# Shaping a minibinder against YhbY

The starting design is an 87-residue minibinder that rests its second and third helices against YhbY, a ribosome assembly RNA-binding protein from Piscirickettsiaceae. All structures and outcomes here are computed predictions, unverified by measurement.

Target sequence: MSKNQKLSIQQIKFLRGIAHGLNPVVTIGINGVTDSLMEEVESSLAHHELLKIKLAAAERDDRKTIIDHVVQQTGSQLVQSIGKVFVIFRAKEKSEIILPK

Starting design: LRRRVERLIRRFYRLQLRLARRGASLSSLFGVYYPSYGYLMAVAGEDEEVKEEIDRRLSPVEEALIEAAEDEDMEILERAITRLVRQ

Here is the predicted structure of the unmutated complex.
């Protein structure tokens, strides 16, 4: 069931402001997107809603494909991608991040 | 409201430029950008036209910050903001 509301531009900028202070919690290494990695991403999203991920080993041309795959598999939304780092967001049932209107 | 927002936008541009010229890190420059964006949006309140103007005026700075971070080139940011100050 794909019922996530698409984030507005103002909501994305708000989330980017929060994400700016975060450190990468998950690193995608040479083995790429493994089942073990996806379990780690899911657990982190369940606790934090907003997650910064580092692409340690991906070539520039492959980064979009990897990012799109992670976003699709988690049902999250891409907030920002800069260089080898990207940020995804997925609201919890008891959301702790209050988005602007 | 528009005159107040214009003065705040100009103050923001000058602050970002001053920080960039003094060698502030990209982390510091991002750290000033997003709270400033939020503050200006709070000043705009529910005035959607003013909010759109704020986003339009500040977006080039964010784009320059992102490009500077990707290219590791701080002169990109300084040039972009200098043009905005001169408008």
């Amino acid at each position: 069931m794909s019922k996530n509301q698409k984030l507005s531009i103002q909501q994305i900028k708000f989330l980017r402001g929060i994400a700016h202070g975060l450190n990468p919690v998950v690193t995608i290494g040479i083995n790429g997107v493994t089942d073990s990695l996806m379990e780690e991403v899911e657990s982190s999203l369940a606790h934090h809603e907003l997650l910064k991920i580092k692409l340690a080993a991906a070539e520039r041309d492959d980064r979009k494909t990897i990012i799109d795959h992670v976003v699709q598999q988690t049902g999250s939304q891409l907030v920002q991608s800069i260089g080898k780092v990207f940020v995804i967001f997925r609201a919890k049932e008891k959301s702790e991040i209050i988005l602007p209107k | 409201l528009r005159r107040r927002v214009e003065r705040l936008i100009r103050r923001f541009y000058r602050l970002q430029l001053r920080l960039a010229r003094r060698g502030a890190s990209l982390s510091s420059l991002f750290g000033v950008y997003y709270p400033s964006y939020g503050y200006l949006m709070a000043v705009a309140g529910e005035d959607e036209e003013v909010k759109e103007e704020i986003d339009r005026r500040l977006s080039p700075v964010e784009e320059a910050l992102i490009e500077a971070a990707e290219d590791e080139d701080m002169e990109i940011l300084e040039r972009a903001i200098t043009r905005l100050v001169r408008q």

On binder helix 2, S27, F30, Y34, Y37 and M41 follow the target helix from H20 back to Q10, with F30 and Y34 also reaching a target strand. On binder helix 3, D55 and E62 meet basic side chains, while I66 and E70 lie against target I82.

Each variant changes the working design, the best so far. Target residues are marked as such, and all others belong to the binder.

## Along the target helix

What happens with F30I/K51Y? F30 lies against target H20 and I82, while K51 only grazes target Q10.

Result: Predicted affinity falls sharply, and no reliable bound arrangement emerges. The shorter, branched isoleucine may fit poorly where the ring sat, but K51Y could also be responsible.

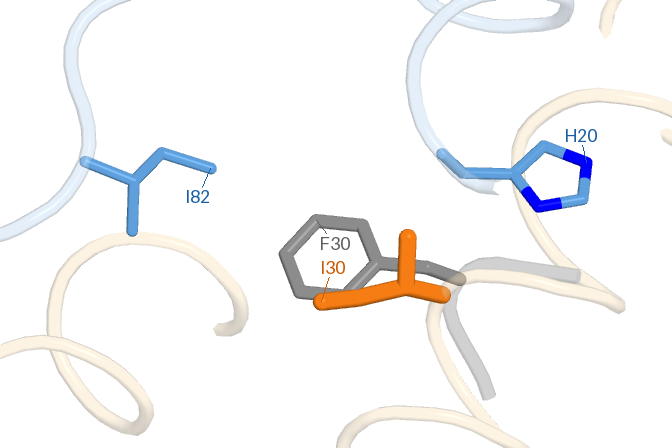
F30I is shown with target H20 and I82, the old side chain in gray, the new one in orange and target residues in blue. Throughout, dashed lines are the polar contacts of just the one model drawn; the text goes by what most predictions agree on, which may be fewer bonds.

How does S27T/Y34S fare? The S27 backbone hydrogen-bonds to target H20. Y34 covers target R16 and G17 and hydrogen-bonds to target Q80.

Result: The variant is predicted to bind far worse and cannot be placed with confidence. Serine is probably too small to span the target's helix and strand as tyrosine does, though its effect is not separated from that of S27T.

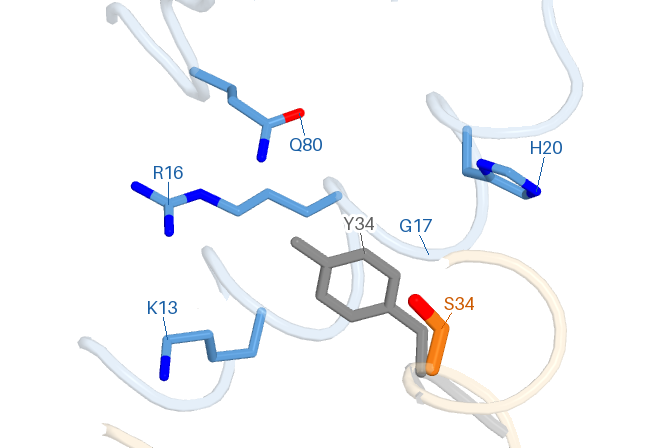
Y34S is overlaid on the earlier design's pose, with target K13, R16, G17, H20 and Q80.

What does S28E/D55N do? S28, on helix 2, has no lasting contact with the target, and D55 forms a salt bridge with target K13.

Result: The modelled interaction gets stronger, and this becomes the working design. E28 makes no steady contact and N55 just brushes target I9, but Y37 now leans on target Q10 and K51 hydrogen-bonds to it. These gains may outweigh the lost salt bridge, although neither replacement can be credited alone.

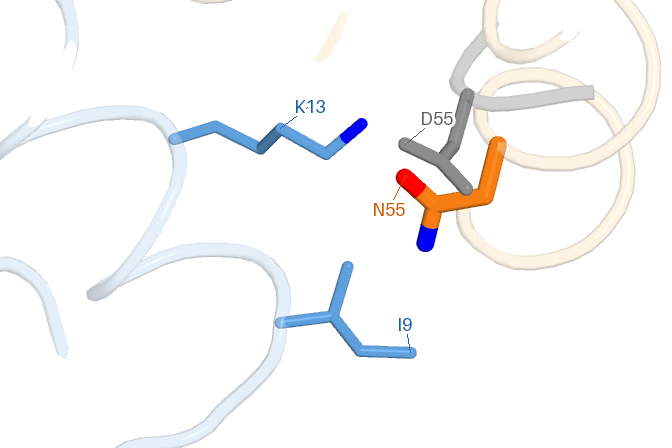
D55N is shown with target I9 and K13.

## Around target I82, H20 and K13

What comes of F30M/A69M? F30 sits against target H20 and I82, while A69, on helix 3, scarcely reaches the latter.

Result: Predicted affinity rises, and both replacements are carried forward. M30 keeps the ring's partners, and M69 settles against target I82. Target K13 also gains a hydrogen bond from Y33 and contact with Y34. Flexible, nonpolar methionines plausibly mould around the isoleucine.

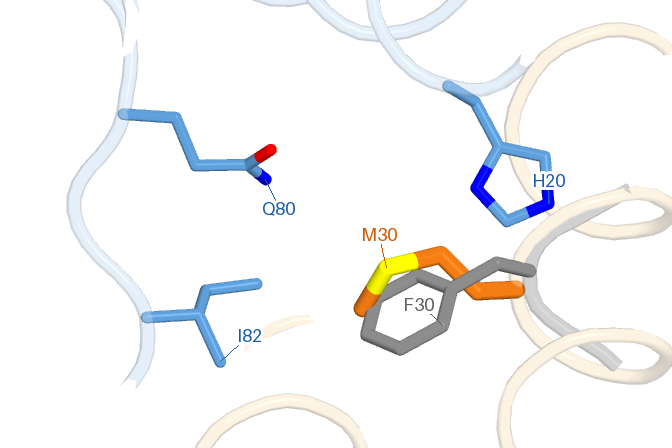
F30M is shown with target H20, Q80 and I82.

How does the interface respond to S27Y/I66Q? S27 meets target H20 through its backbone, and I66 rests on target I82.

Result: The pair is computed to be unfavorable and is set aside. Y27 adds packing against target H20 and a hydrogen bond to its backbone, and the G31 backbone also bonds to that histidine. Q66 still touches target I82, but E70 leaves it for salt bridges with target R60 and R63, and Y34 loses target K13. A polar amide beside the nonpolar isoleucine may cost more than the new contacts return.

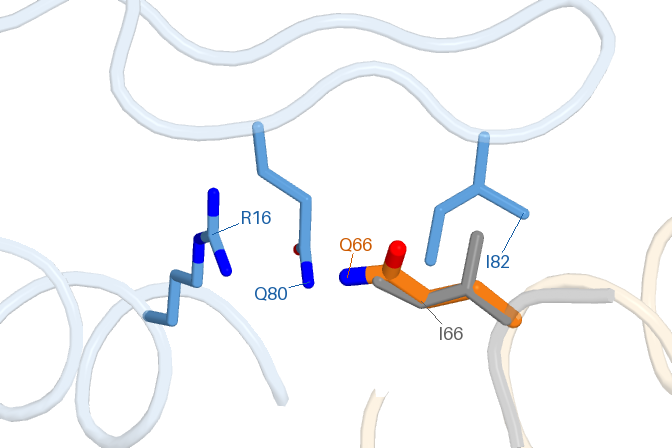
I66Q is shown with target R16, Q80 and I82.

What follows from Y33W/M69D? Y33, on helix 2, hydrogen-bonds to target K13, and M69 lies against target I82.

Result: The modelled interaction gets much weaker. W33 touches target K13 without the hydrogen bond, and D69 stays against target I82. M30 loses target I82, while Y34 and S59 lose their contacts with target K13. Pressing a charged carboxylate onto a nonpolar side chain is a likely cost, and the bulky tryptophan may disturb its neighbours.

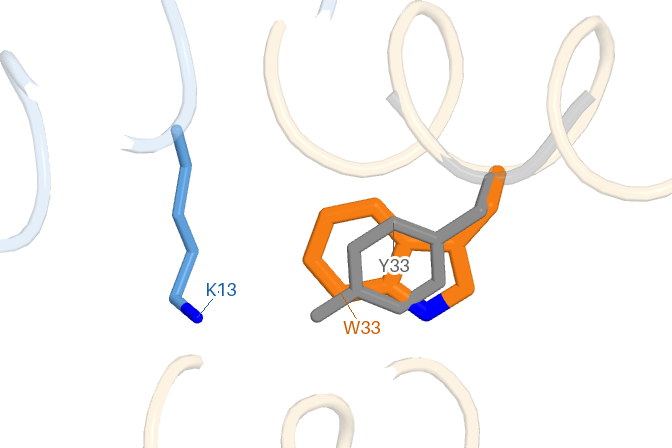
Y33W is shown with target K13.

What is the effect of K51N/I66L? On helix 3, K51 hydrogen-bonds to target Q10 and I66 contacts target I82.

Result: This variant is predicted to bind much worse. N51 has no steady partner, probably because it is too short. L66 still meets target I82, but E70 no longer does, and Y33 loses its bond to target K13. Leucine's different branching may contribute, even though it is as nonpolar as isoleucine.

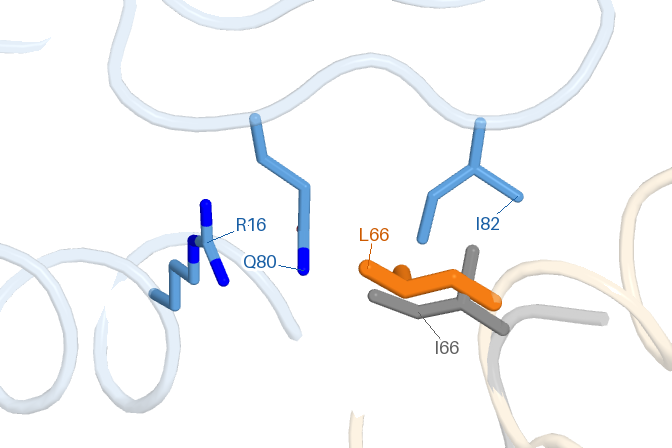
I66L is shown with target R16, Q80 and I82.

What about M30K/Y33F? M30 lies against target H20 and I82, and the Y33 hydroxyl bonds to target K13.

Result: The pair is predicted to be tolerated, with about the same affinity, and the working design stays as it is. K30 keeps methionine's packing and adds hydrogen bonds to target H20 and Q80, while F33 only skims target K13. Lysine's long carbon chain probably stands in for methionine, although opposing effects of the two replacements could be cancelling.

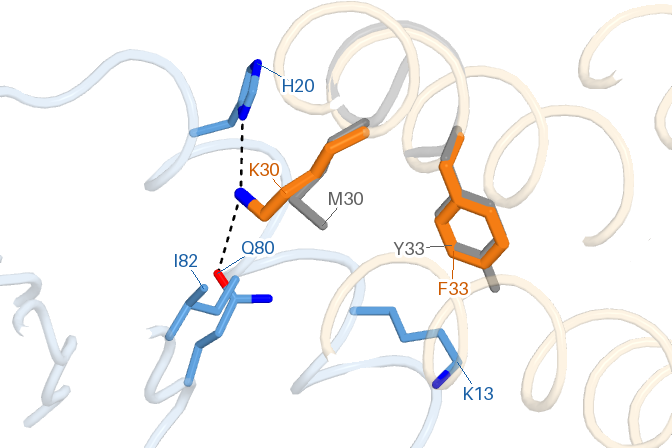
M30K and Y33F are shown with target K13, H20, Q80 and I82.

## The edges of the interface

How does M41Q/E70S compare? M41 rests on target Q10. E70 lies against target I82 and hydrogen-bonds to the backbone of target G83.

Result: Predicted affinity falls steeply. Q41 still contacts target Q10, and S70 keeps the backbone bond but not the packing. Y33 and S59 both lose their hydrogen bonds to target K13. Reduced cover over target I82 may matter, as may the more polar side chain at position 41.

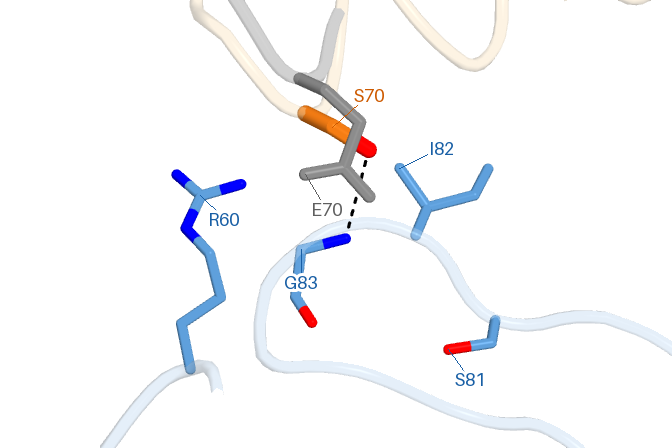
E70S is shown with target R60, S81, I82 and G83.

What happens with S27Y/Y33F? S27 offers target H20 a backbone hydrogen bond, and Y33 bonds to target K13.

Result: The variant is predicted to bind better and becomes the working design. Y27 keeps the original bond, lies against target H20 and bonds to its backbone. The G31 backbone also engages that histidine, N55 settles onto target I9, and F33 hardly reaches target K13. Fuller contact with the histidine is the likely gain, which would point to I66Q as the burden in S27Y/I66Q, but S27Y is never tested alone.

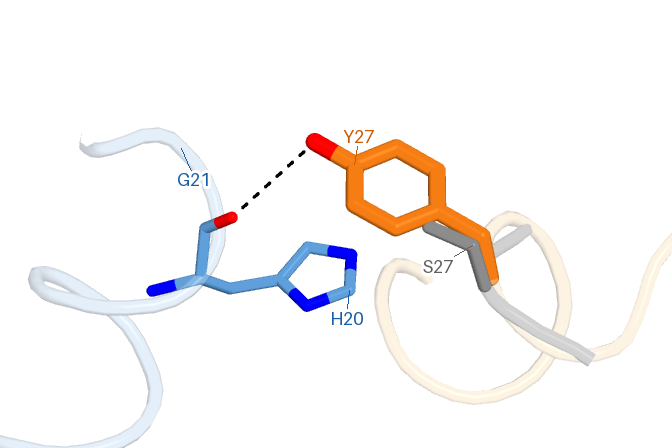
S27Y is shown with target H20 and G21.

## The centre of the interface and its flanks

What does Y34G/E70V do? Y34 lies across target K13, R16 and G17 and bonds to target Q80, while E70 touches target I82.

Result: The pair is predicted to be severely damaging, leaving no dependable model of the complex. Glycine removes the central ring and tends to loosen helices, either of which could explain this. V70 may add to the loss.

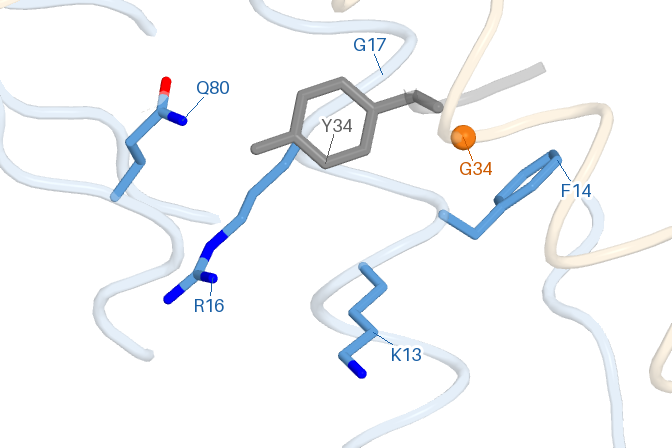
Y34G is shown with target K13, F14, R16, G17 and Q80.

How does Y34F/E62K fare? Y34 links the target helix to target Q80, and E62 lies against target K13 and R16, forming salt bridges with both.

Result: The modelled interaction gets far weaker, and the binder's position becomes uncertain. K62 would bring positive charge up to positive partners, and F34 lacks the hydroxyl for a hydrogen bond. Repulsion is a plausible cause, but the hydroxyl's own worth remains unknown.

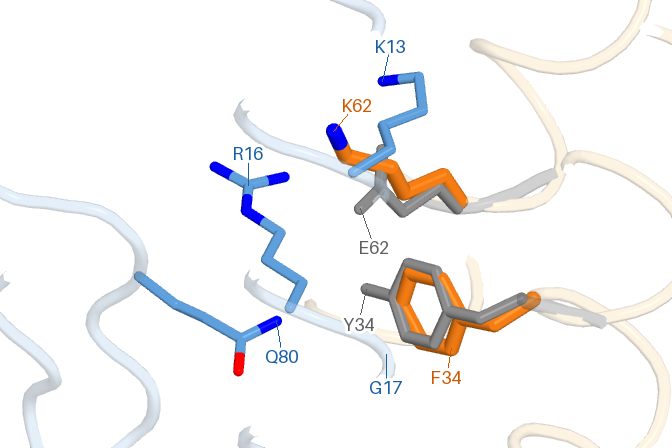
Y34F and E62K are overlaid on the earlier design's pose, with target K13, R16, G17 and Q80.

What comes of G31P/E70F? The backbone of G31, within helix 2, bonds to target H20, and E70 rests on target I82.

Result: These replacements are computed to be highly unfavorable, with no trustworthy placement from which to read contacts. Proline lacks a backbone amide hydrogen and may distort the helix. Phenylalanine may also suit the nearby target R60 and R63 less well than glutamate does.

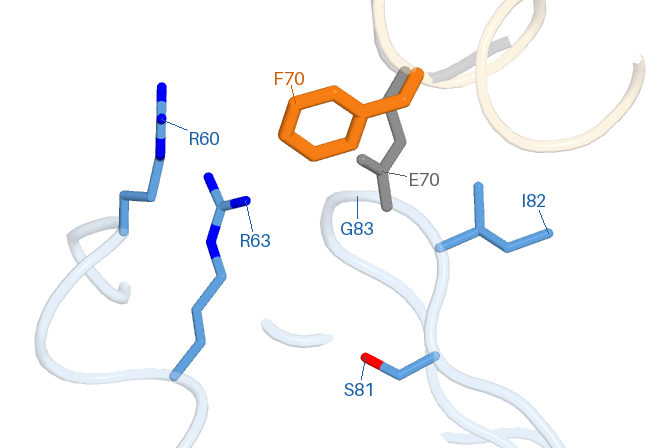
E70F is shown with target R60, R63, S81, I82 and G83.

What is the effect of M41Y/E62Y? M41 touches target Q10, and E62 pairs with target K13 and R16.

Result: Predicted affinity falls a long way, and the binder finds no convincing position. Tyrosine cannot supply glutamate's negative charge, so lost salt bridges are a reasonable explanation. Either new ring might also crowd the interface.

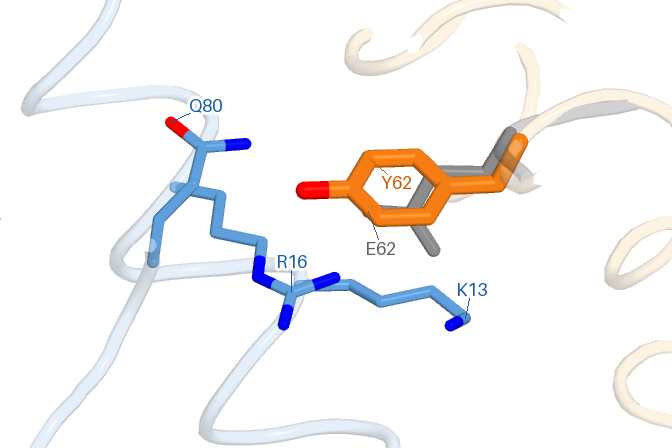
E62Y is overlaid on the earlier design's pose, with target K13, R16 and Q80.

## Across the face, from target I9 to H20

What follows from N55G/I66M? Both positions meet target isoleucines, N55 at target I9 and I66 at target I82.

Result: The variant is predicted to bind far worse. G55 has no steady contact, while M66 reaches target R16 as well as I82. Hydrogen bonds disappear between K51 and target Q10 and between S59 and target K13. Glycine may loosen this stretch of helix 3, and methionine may fit less snugly than isoleucine.

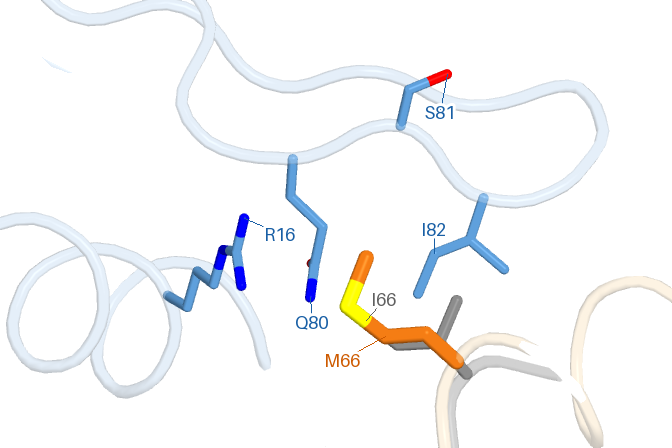
I66M is shown with target R16, Q80, S81 and I82.

How does the interface respond to Y27N/G31T? Y27 both lies against and hydrogen-bonds to target H20, which the G31 backbone also engages.

Result: The modelled interaction gets weaker. N27 retains only the bond from its own backbone, and T31 bonds to the histidine through its side chain. Losing the tyrosine's contacts is a likely cause, though threonine's added bulk may play a part.

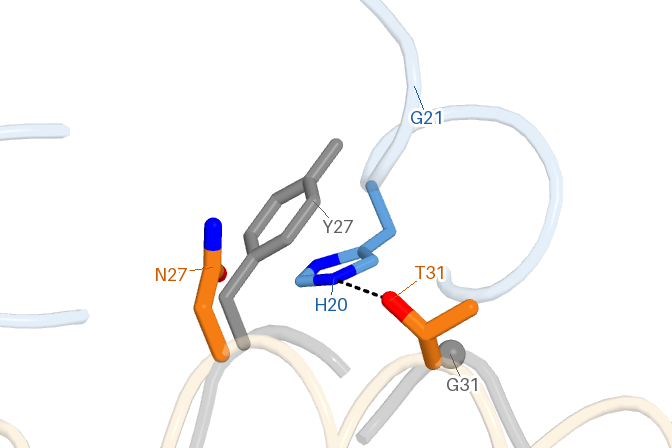
Y27N and G31T are shown with target H20 and G21.

What does N55G/E62K do? N55 rests against target I9, and E62 forms salt bridges with target K13 and R16.

Result: The pair is predicted to be very damaging, and no bound arrangement can be trusted. Charge repulsion at position 62 again fits, although N55G also appears in another variant with a large predicted loss.

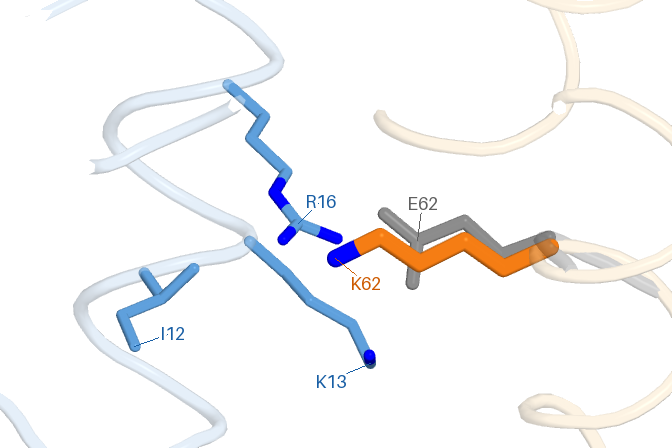
E62K is overlaid on the earlier design's pose, with target I12, K13 and R16.

## The whole interface

The best design overall carries S27Y/S28E/F30M/Y33F/D55N/A69M. It is predicted to bind far better than the starting design, and its interface is modelled with confidence.

Final design: LRRRVERLIRRFYRLQLRLARRGASLYELMGVFYPSYGYLMAVAGEDEEVKEEINRRLSPVEEALIEAMEDEDMEILERAITRLVRQ

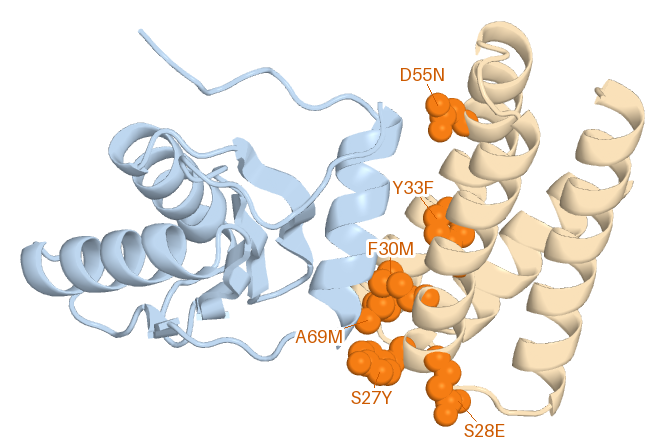
The final complex is shown with the target in pale blue, the binder in pale orange and side chains that differ from the start as orange spheres.

Because replacements come in pairs, the preferences at single positions are inferences. At the centre, the predictions favor Y34 spanning the target's helix and strand, and an acidic E62 facing target K13 and R16. Around target I82 they favor I66 and the long side chains of M30, M69 and E70, with lysine at position 30 tolerated alongside Y33F.

Beside target H20, the preferred combination is a tyrosine at 27 and a small glycine at 31. At the other end, Y37, M41 and the long, polar K51 hold target Q10, N55 meets target I9, and S59 hydrogen-bonds to target K13. The salt bridge from position 55 and the hydroxyl at 33 appear dispensable.

The predictions argue against shrinking position 34, removing or reversing the charge at 62, swapping out I66 or E70, placing an acid at 69, and introducing proline or glycine into the contacting helices.